Target, minor tail protein: MPFTNASREAGALAIAALGNFISLHTGDPGTTGANEATGGAPAYARKQTTWAGGAADGSVPGSQVTFDVPAGTYTHMGIWSAATGGTFLGGFALSSSTGALPGQQNVSLTPAIAIN

Starting nanobody binder, numbered sequentially along the chain: EVQLLESGGGEVQPGGSLRLSCAASGFSISTYSMSWYRQAPGKQREWVSTIGSGGGTNYAESVKGRFTISRDNAKNTLYLQMSSLRAEDTAVYYCATRDITLSVFGPAEIKDYWGQGTLVTVKP

Predicted complex (target, then binder):
């Protein structure tokens, strides 16, 4: 492994400094933020987290956010510099998907940034 | 302890109206999406309507324009106002919420909460 935990943590913190708007995705966001949730009533919106430092373990956790999303299966999160538009900063597979949601509902997420 | 208790069901003539209530305890409904589902005899449970934490509402196509979901956060109570009732609306109606917490690391936490149901019968 060429990078230590401390170095990976520093990388994760640098990304955290670029944005704290969290998105939900129905598939892999790739490098562009693809498959982001849309629509719904209430309309889907990105949610702002607060990044916290922690152990130097190569990850930076964020405060829990709560989305209100339409029917669908949500599998990934994304990180953005802004509530709308902005720069896509990266995406992560969630440890488990929501499963198929039959209608509009809340979904909470504890986000994280990890450098491997 | 989380509990959801439905009431207000009964028999009604076609074209009639009923208002269902779901009293919640053990949590505040103001921060959750709250839903009504129904199950007709011999059929699968189906989604009827949801009110999101921000107050937005959504409805199954079969009830749109006839049913109205609402809530009173001070009373911690969810409502379903049903009008223009039809025979196909006959079912046990359930209120429900799902508490889903996802994460990047560690297991997701998924908890489903359901009431016991209240029977609505629309006479032929």
């Amino acid at each position: 492994m060429p990078f230590t935990n401390a170095s990976r943590e520093a990388g994760a913190l640098a990304i955290a400094a670029l944005g704290n708007f969290i998105s939900l995705h129905t598939g892999d966001p790739g490098t562009t933020g693809a498959n982001e949730a849309t629509g719904g009533a209430p309309a889907y919106a990105r949610k702002q987290t607060t990044w916290a430092g922690g152990a130097a373990d190569g990850s930076v956790p964020g405060s829990q956010v709560t989305f209100d999303v339409p029917a669908g299966t949500y599998t990934h999160m994304g990180i953005w510099s802004a509530a709308t538009g902005g720069t896509f900063l990266g995406g992560f597979a969630l440890s488990s998907s929501t499963g198929a949601l039959p209608g509009q509902q809340n979904v909470s997420l504890t986000p994280a940034i990890a450098i491997n | 302890e989380v509990q959801l208790l439905e009431s207000g069901g009964g028999e009604v003539q076609p074209g009639g109206s009923l208002r269902l209530s779901c009293a919640a305890s053990g949590f505040s409904i103001s921060t959750y999406s709250m839903s009504w589902y129904r199950q007709a005899p011999g059929k699968q449970r189906e989604w009827v309507s949801t009110i999101g934490s921000g107050g937005g509402t959504n409805y199954a196509e079969s009830v749109k324009g006839r049913f109205t979901i609402s809530r009173d956060n001070a009373k911690n109570t969810l409502y379903l106002q049903m009008s223009s009732l039809r025979a196909e609306d006959t079912a046990v109606y359930y209120c429900a919420t799902r508490d889903i917490t996802l994460s990047v690391f560690g297991p997701a936490e998924i908890k489903d909460y359901w009431g016991q149901g209240t029977l609505v019968t629309v006479k032929p």

All structures and effects described here are computed predictions, and none has been checked by experiment.

## Candidate 1

The binder received S33T in CDR1 and R98D, S103D and F105V in CDR3. S33 had touched target Q105 and hydrogen-bonded to N106, while R98 grazed target A100, L101 and Q105. The S103 backbone had bonded to target S95, and F105 rested on target A112 and A114.

Computed binding went down sharply, so the starting design remained the baseline. No reliable bound arrangement emerged, leaving the cause unresolved.

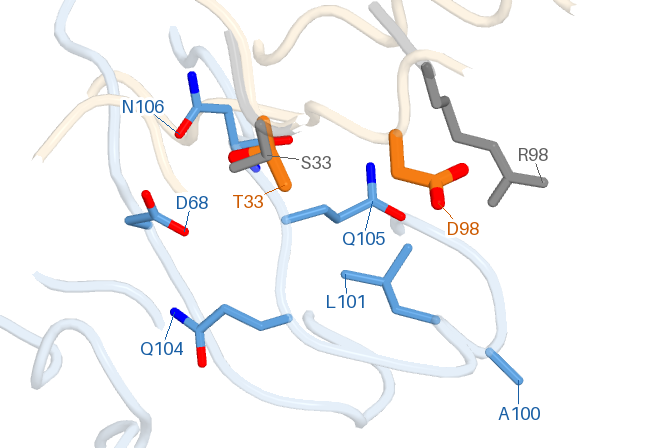
R98D and S33T overlaid on the baseline pose near target Q105 and N106, with old side chains gray, new ones orange and target residues blue. Throughout, dashed lines are the polar contacts of just the one model drawn; the text goes by what most predictions agree on, which may be fewer bonds.

## Candidate 2

G52T in CDR2 came with A108S in CDR3. G52 had only brushed target D68, as A108 had target S95 and S96.

Predicted affinity was higher, and this became the baseline. T52 hydrogen-bonded to target D68 and lay against D68, Q104 and Q105. Binder S108 bonded to target S95 and touched S96. Elsewhere, a backbone bond to target N106 passed from binder T31 to S53. Both new hydroxyl groups found polar partners, so either substitution may have helped.

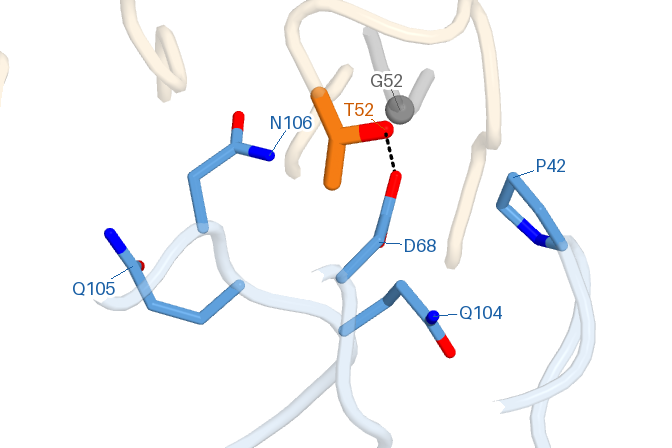
G52T beside target D68, Q104 and Q105.

## Candidate 3

R98H, T101Q, V104H and S108H all altered CDR3. The R98 backbone had bonded to target Q105, and T101 grazed target Q64 and S108. V104 had rested on target M77 and F92, while binder S108 engaged target S95 and S96.

The combination was predicted to be damaging and was dropped. H104 and H108 formed hydrogen bonds to target A112 and S96 respectively, but positions 98 and 108 lost theirs to target Q105 and S95. Binder L102 also lost its backbone pairing with target T110, suggesting that the substitutions unsettled the loop.

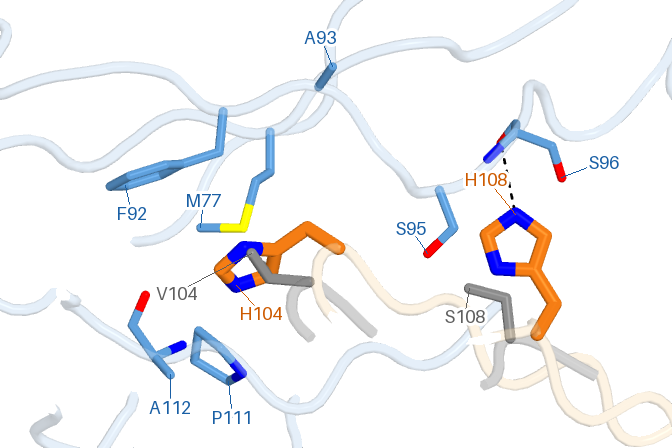
V104H and S108H near target M77, F92, S95, S96 and A112.

## Candidate 4

L102D changed a CDR3 leucine that nestled against target L94, T98 and V107 while its backbone paired with target S108 and T110.

Predicted affinity was much lower, and leucine stayed. D102 kept the pairing and added bonds to the backbone of target S95 and S96, but lost contact with T98 and V107. Burying a carboxylate strips away its water, a cost that the new bonds probably could not repay in this largely nonpolar site.

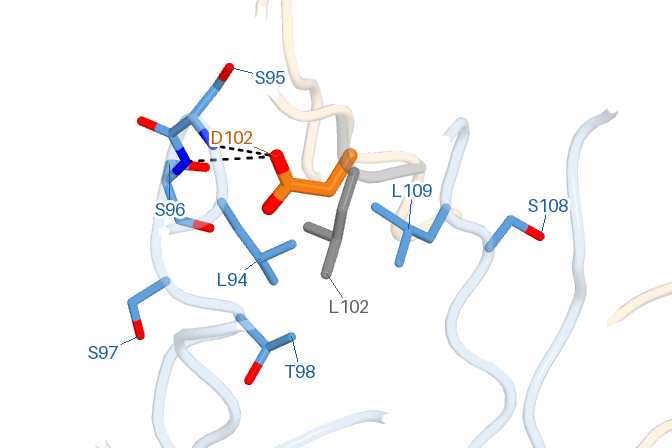
L102D among target L94, S95, S96 and T98.

## Candidate 5

T50I and T52Q in CDR2 joined L102Y and I110Q in CDR3. T50 had skimmed target Q104, T52 bonded to target D68, L102 sat between target L94, T98 and V107, and I110 leaned on target T98.

Computed binding went far down, leaving the baseline in place. The complex could not be modelled with confidence. Larger side chains at 52 and 102 may have crowded their sites, although neither was tested alone.

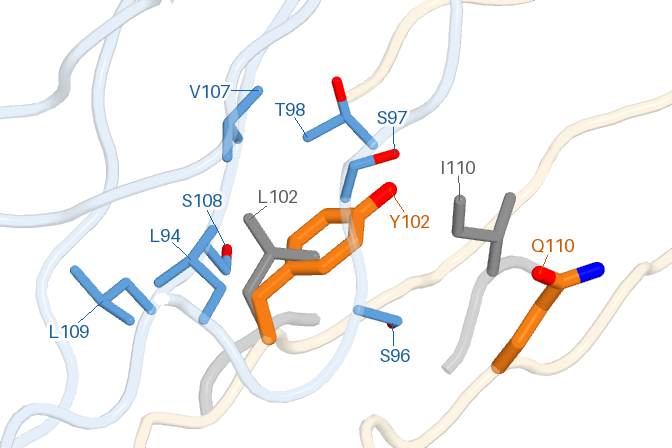
L102Y and I110Q near target L94, T98 and V107.

## Candidate 6

T52E replaced the threonine that bonded to target D68 and touched Q104 and Q105.

This substitution was predicted to be severely damaging and was discarded. No dependable pose was found. A likely explanation is that glutamate brought a longer, negatively charged side chain up against the target's acidic D68.

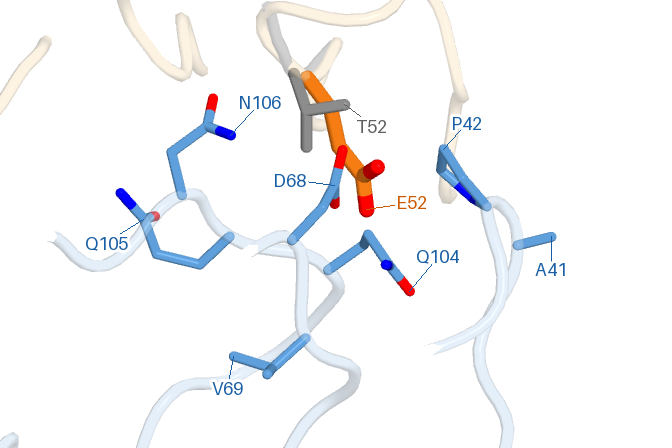
T52E overlaid on the baseline pose near target D68, Q104 and Q105.

## Candidate 7

S103H altered a CDR3 residue that held target S95 through its backbone.

Computed binding was essentially unchanged, and the baseline kept serine. H103 made the same backbone bonds. Because these did not involve the side chain, the position could plausibly accommodate a bulkier residue.

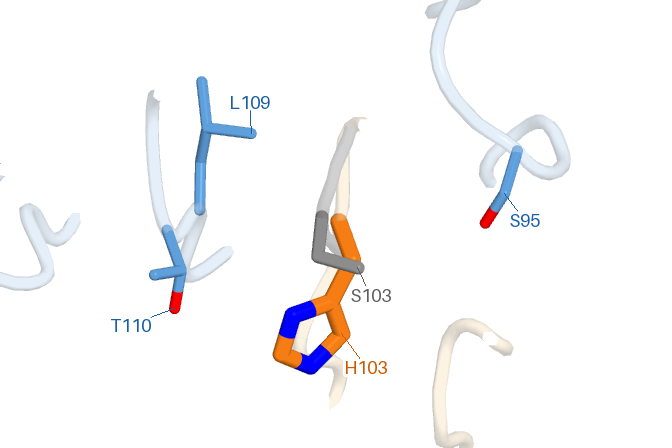
S103H beside target S95, L109 and T110.

## Candidate 8

L102G and S103G removed neighboring CDR3 side chains. L102 had contacted target L94, T98 and V107, and the S103 backbone had bonded to target S95.

Predicted affinity was far lower, and the pair was dropped. The binder's placement became uncertain. Consecutive glycines probably sacrificed the leucine's packing and made the loop more flexible, raising the cost of ordering it on the target.

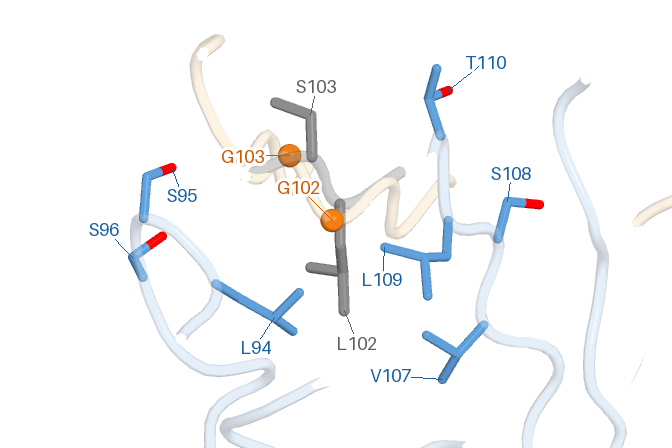
L102G and S103G near target L94, S95, V107 and T110.

## Candidate 9

S53N in CDR2 accompanied S103P in CDR3. S53 had hydrogen-bonded to target N106, and the S103 backbone to target S95.

Computed binding went down steeply, so the baseline stood. No convincing complex emerged. Proline lacks a backbone NH and restricts the chain's shape, which could have disrupted pairing with target S95, but its effect was not isolated.

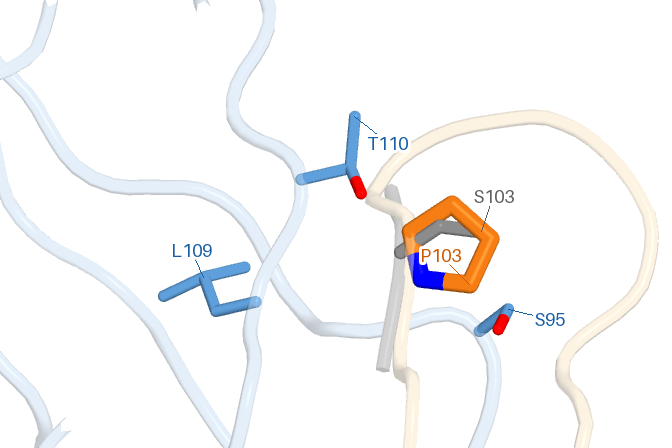
S103P beside target S95, L109 and T110.

## Candidate 10

This candidate combined T52H, L102T, V104M and S108N. T52 had bonded to target D68, and binder S108 to target S95. L102 had rested on target L94, T98 and V107, and V104 on target M77 and F92.

The set was predicted to be strongly damaging and was not kept. With no trustworthy pose, contacts could not explain the result.

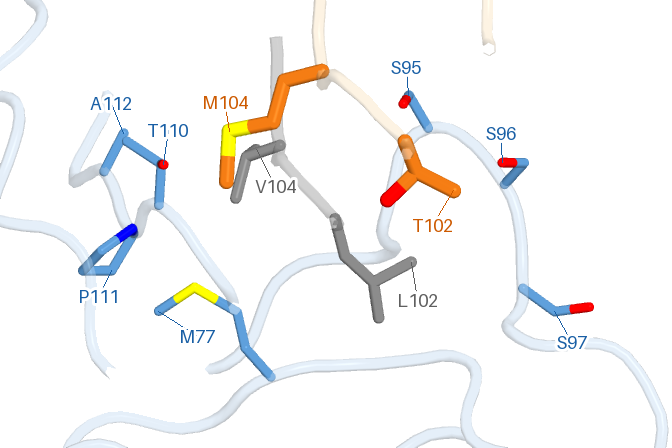
L102T and V104M overlaid on the baseline pose near target M77, S95, T110 and A112.

## Candidate 11

N58S shortened a CDR2 residue that had made only glancing contact with target G103 and Q104.

Computed binding went up substantially, making this the baseline. S58 settled against both target residues and hydrogen-bonded to the backbone of Q104. The shorter side chain probably fitted closer to this target loop, with its hydroxyl at a suitable bonding distance.

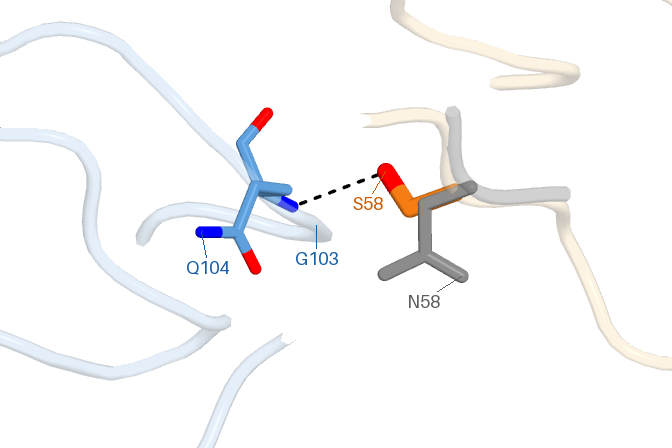
N58S beside target G103 and Q104.

## Candidate 12

G56R in CDR2 was combined with R98N, P107R and S108D in CDR3. G56 had brushed target A41 and P42, and P107 target S95. The R98 backbone had bonded to target Q105, and binder S108 to target S95.

Predicted affinity was much lower, and none was carried forward. The binder could not be placed reliably. Bulky arginines or altered charges may have interfered, and replacing glycine and proline could also have reshaped the loops.

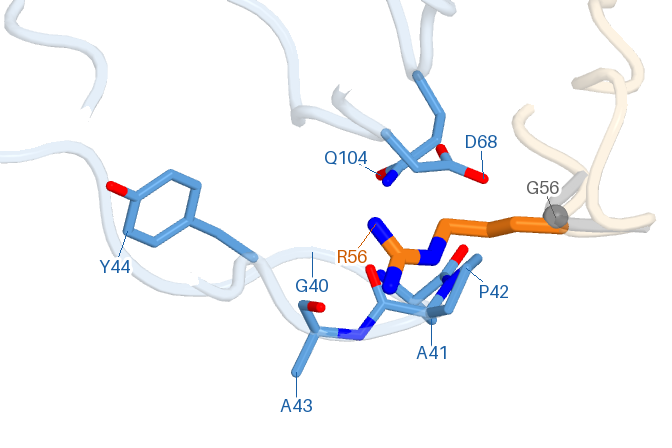
G56R overlaid on the baseline pose near target A41, P42 and D68.

## Candidate 13

S53N and G54S in CDR2 came with S103F and K111Y in CDR3. S53 had bonded to target N106, G54 grazed target D68, and the S103 backbone held target S95. K111 had no consistent target contact.

Together they were predicted to be advantageous, and all entered the baseline. N53 kept its bonds and added packing against target N106, while S54 bonded to target D68. F103 preserved its backbone bonds and lay against target T110, whereas Y111 still found no steady partner. The gain may reflect new contacts added around an intact backbone pairing, though no single substitution could be credited.

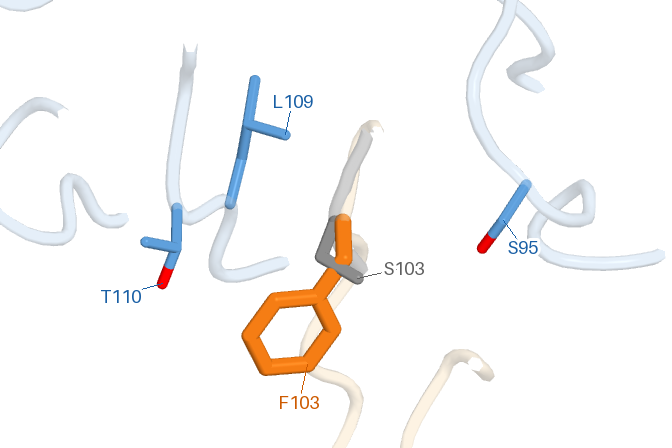
S103F beside target S95, L109 and T110.

## Candidate 14

S33G was paired with the reversion F103S. S33 had bonded to target N106 through both side chain and backbone, while F103 held target S95 and covered T110.

Computed binding went down markedly, and the baseline was retained. G33 kept only its backbone bond, and S103 lost the packing on target T110. Binder T52 and S58 also lost some packing, despite new contacts from binder Y37 and T50. Since earlier baselines carried S103, the missing S33 hydroxyl is a reasonable suspect, but both substitutions may have contributed.

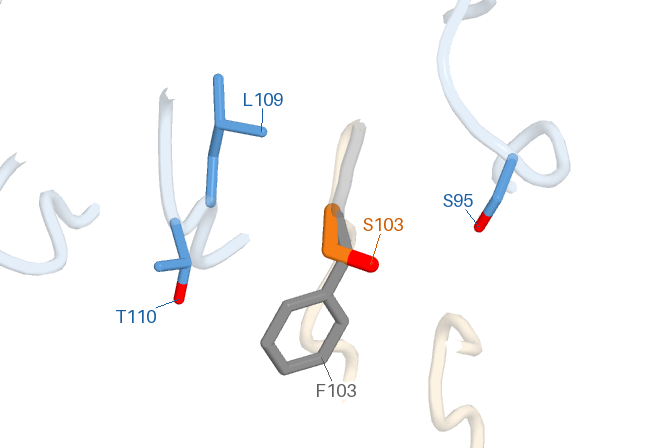
F103S beside target S95, L109 and T110.

## Candidate 15

S108H was now tried alone. The binder's serine had hydrogen-bonded to target S95 and S96.

Predicted affinity was far lower, so serine stayed. H108 bonded to and pressed against target S96 but released S95, and binder I100 lost its packing on target V107. The ring was probably too large to reproduce serine's fit against this loop.

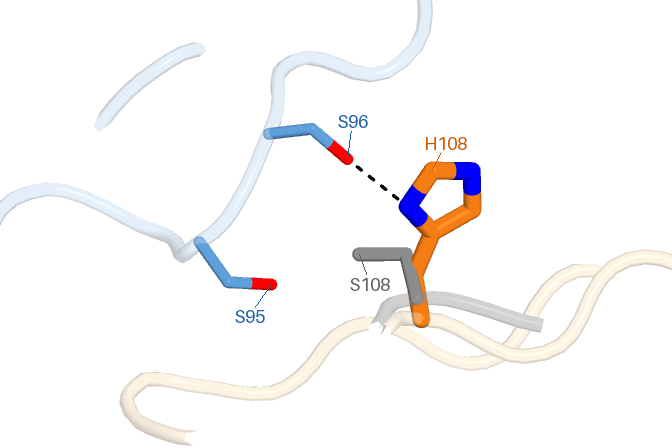
S108H beside target S95 and S96.

## Candidate 16

L102T replaced the leucine lying against target L94, T98 and V107.

It was predicted to be highly damaging and was not adopted. T102 retained the backbone pairing, touched target L94 and L109, and bonded to the backbone of target S96. Like aspartate, however, it lost target T98 and V107. Threonine is uncharged, so the shared loss suggests that leucine's nonpolar reach mattered, beyond simply avoiding a buried charge.

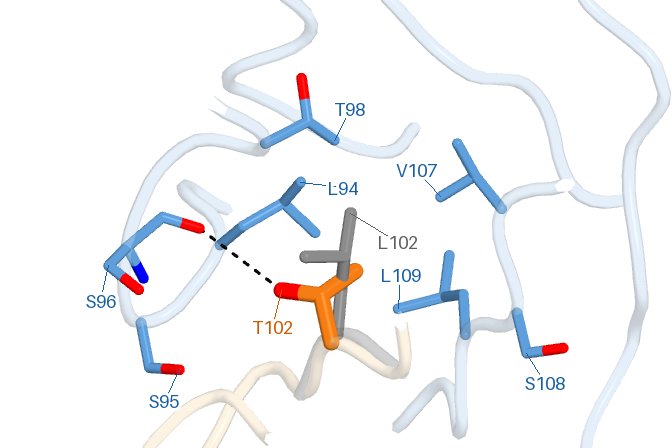
L102T among target L94, S96, T98, V107 and L109.

## Candidate 17

S28T in CDR1 accompanied T101V in CDR3. S28 had no lasting contact with the target, and T101 rested on target S108.

The pair was predicted to be tolerated, with no clear change, and the baseline stood. T28 remained unengaged and V101 kept the same packing, although binder S108 lost its bond to target S95. Valine resembles threonine in shape, which probably preserved the fit.

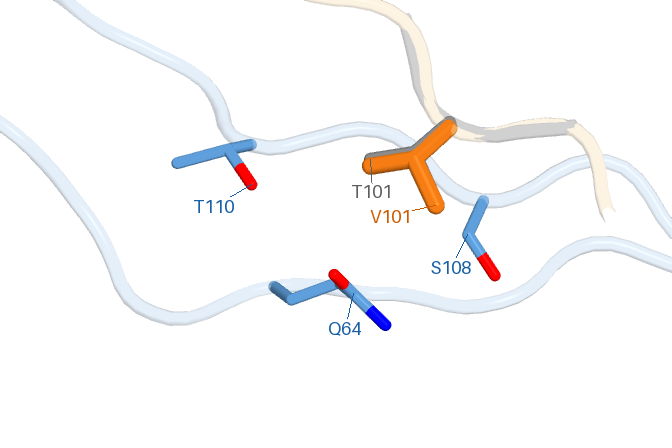
T101V near target Q64, S108 and T110.

## What the predictions favor

Candidate 13 was the best design overall, with much higher predicted affinity than the start. It carried G52T, S53N, G54S, N58S, S103F, A108S and K111Y.

Final sequence: EVQLLESGGGEVQPGGSLRLSCAASGFSISTYSMSWYRQAPGKQREWVSTITNSGGTSYAESVKGRFTISRDNAKNTLYLQMSSLRAEDTAVYYCATRDITLFVFGPSEIYDYWGQGTLVTVKP

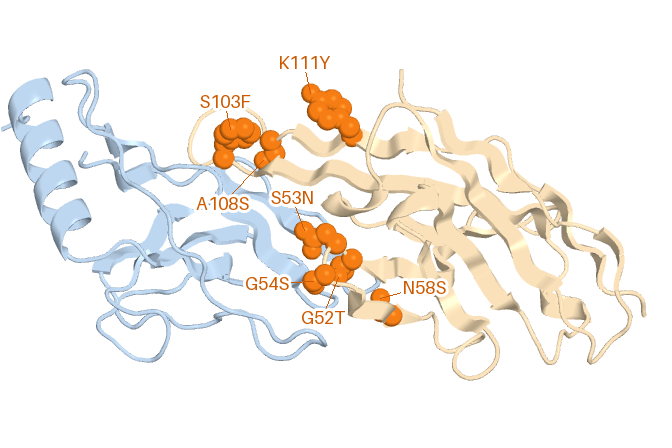
The final complex, with the target pale blue, the binder pale orange and side chains that differ from the start as orange spheres.

The predictions favor a CDR3 whose backbone pairs with target S108 and T110 through binder I100 and L102, and with target S95 through position 103. Leucine at 102 supplies nonpolar packing against target L94, T98 and V107, while binder V104 and F105 cover target M77, F92, A112 and A114. Position 103 appears more permissive, accommodating serine, histidine or phenylalanine, the last of which also reaches target T110.

Around this core, the predictions favor compact polar side chains: binder S33 and N53 at target N106, binder T52 and S54 at target D68, binder S58 at target Q104, and binder S108 at target S95 and S96. Of these, S58 gave the only gain traced to a single substitution.

They disfavor glutamate at binder position 52, histidine at 108 and short polar residues at 102. Glycine at 33, 102 or 103 and proline at 103 also look risky, though these appeared only in combinations. On this target, an added hydrogen bond is not expected to compensate for losing the nonpolar packing of binder L102.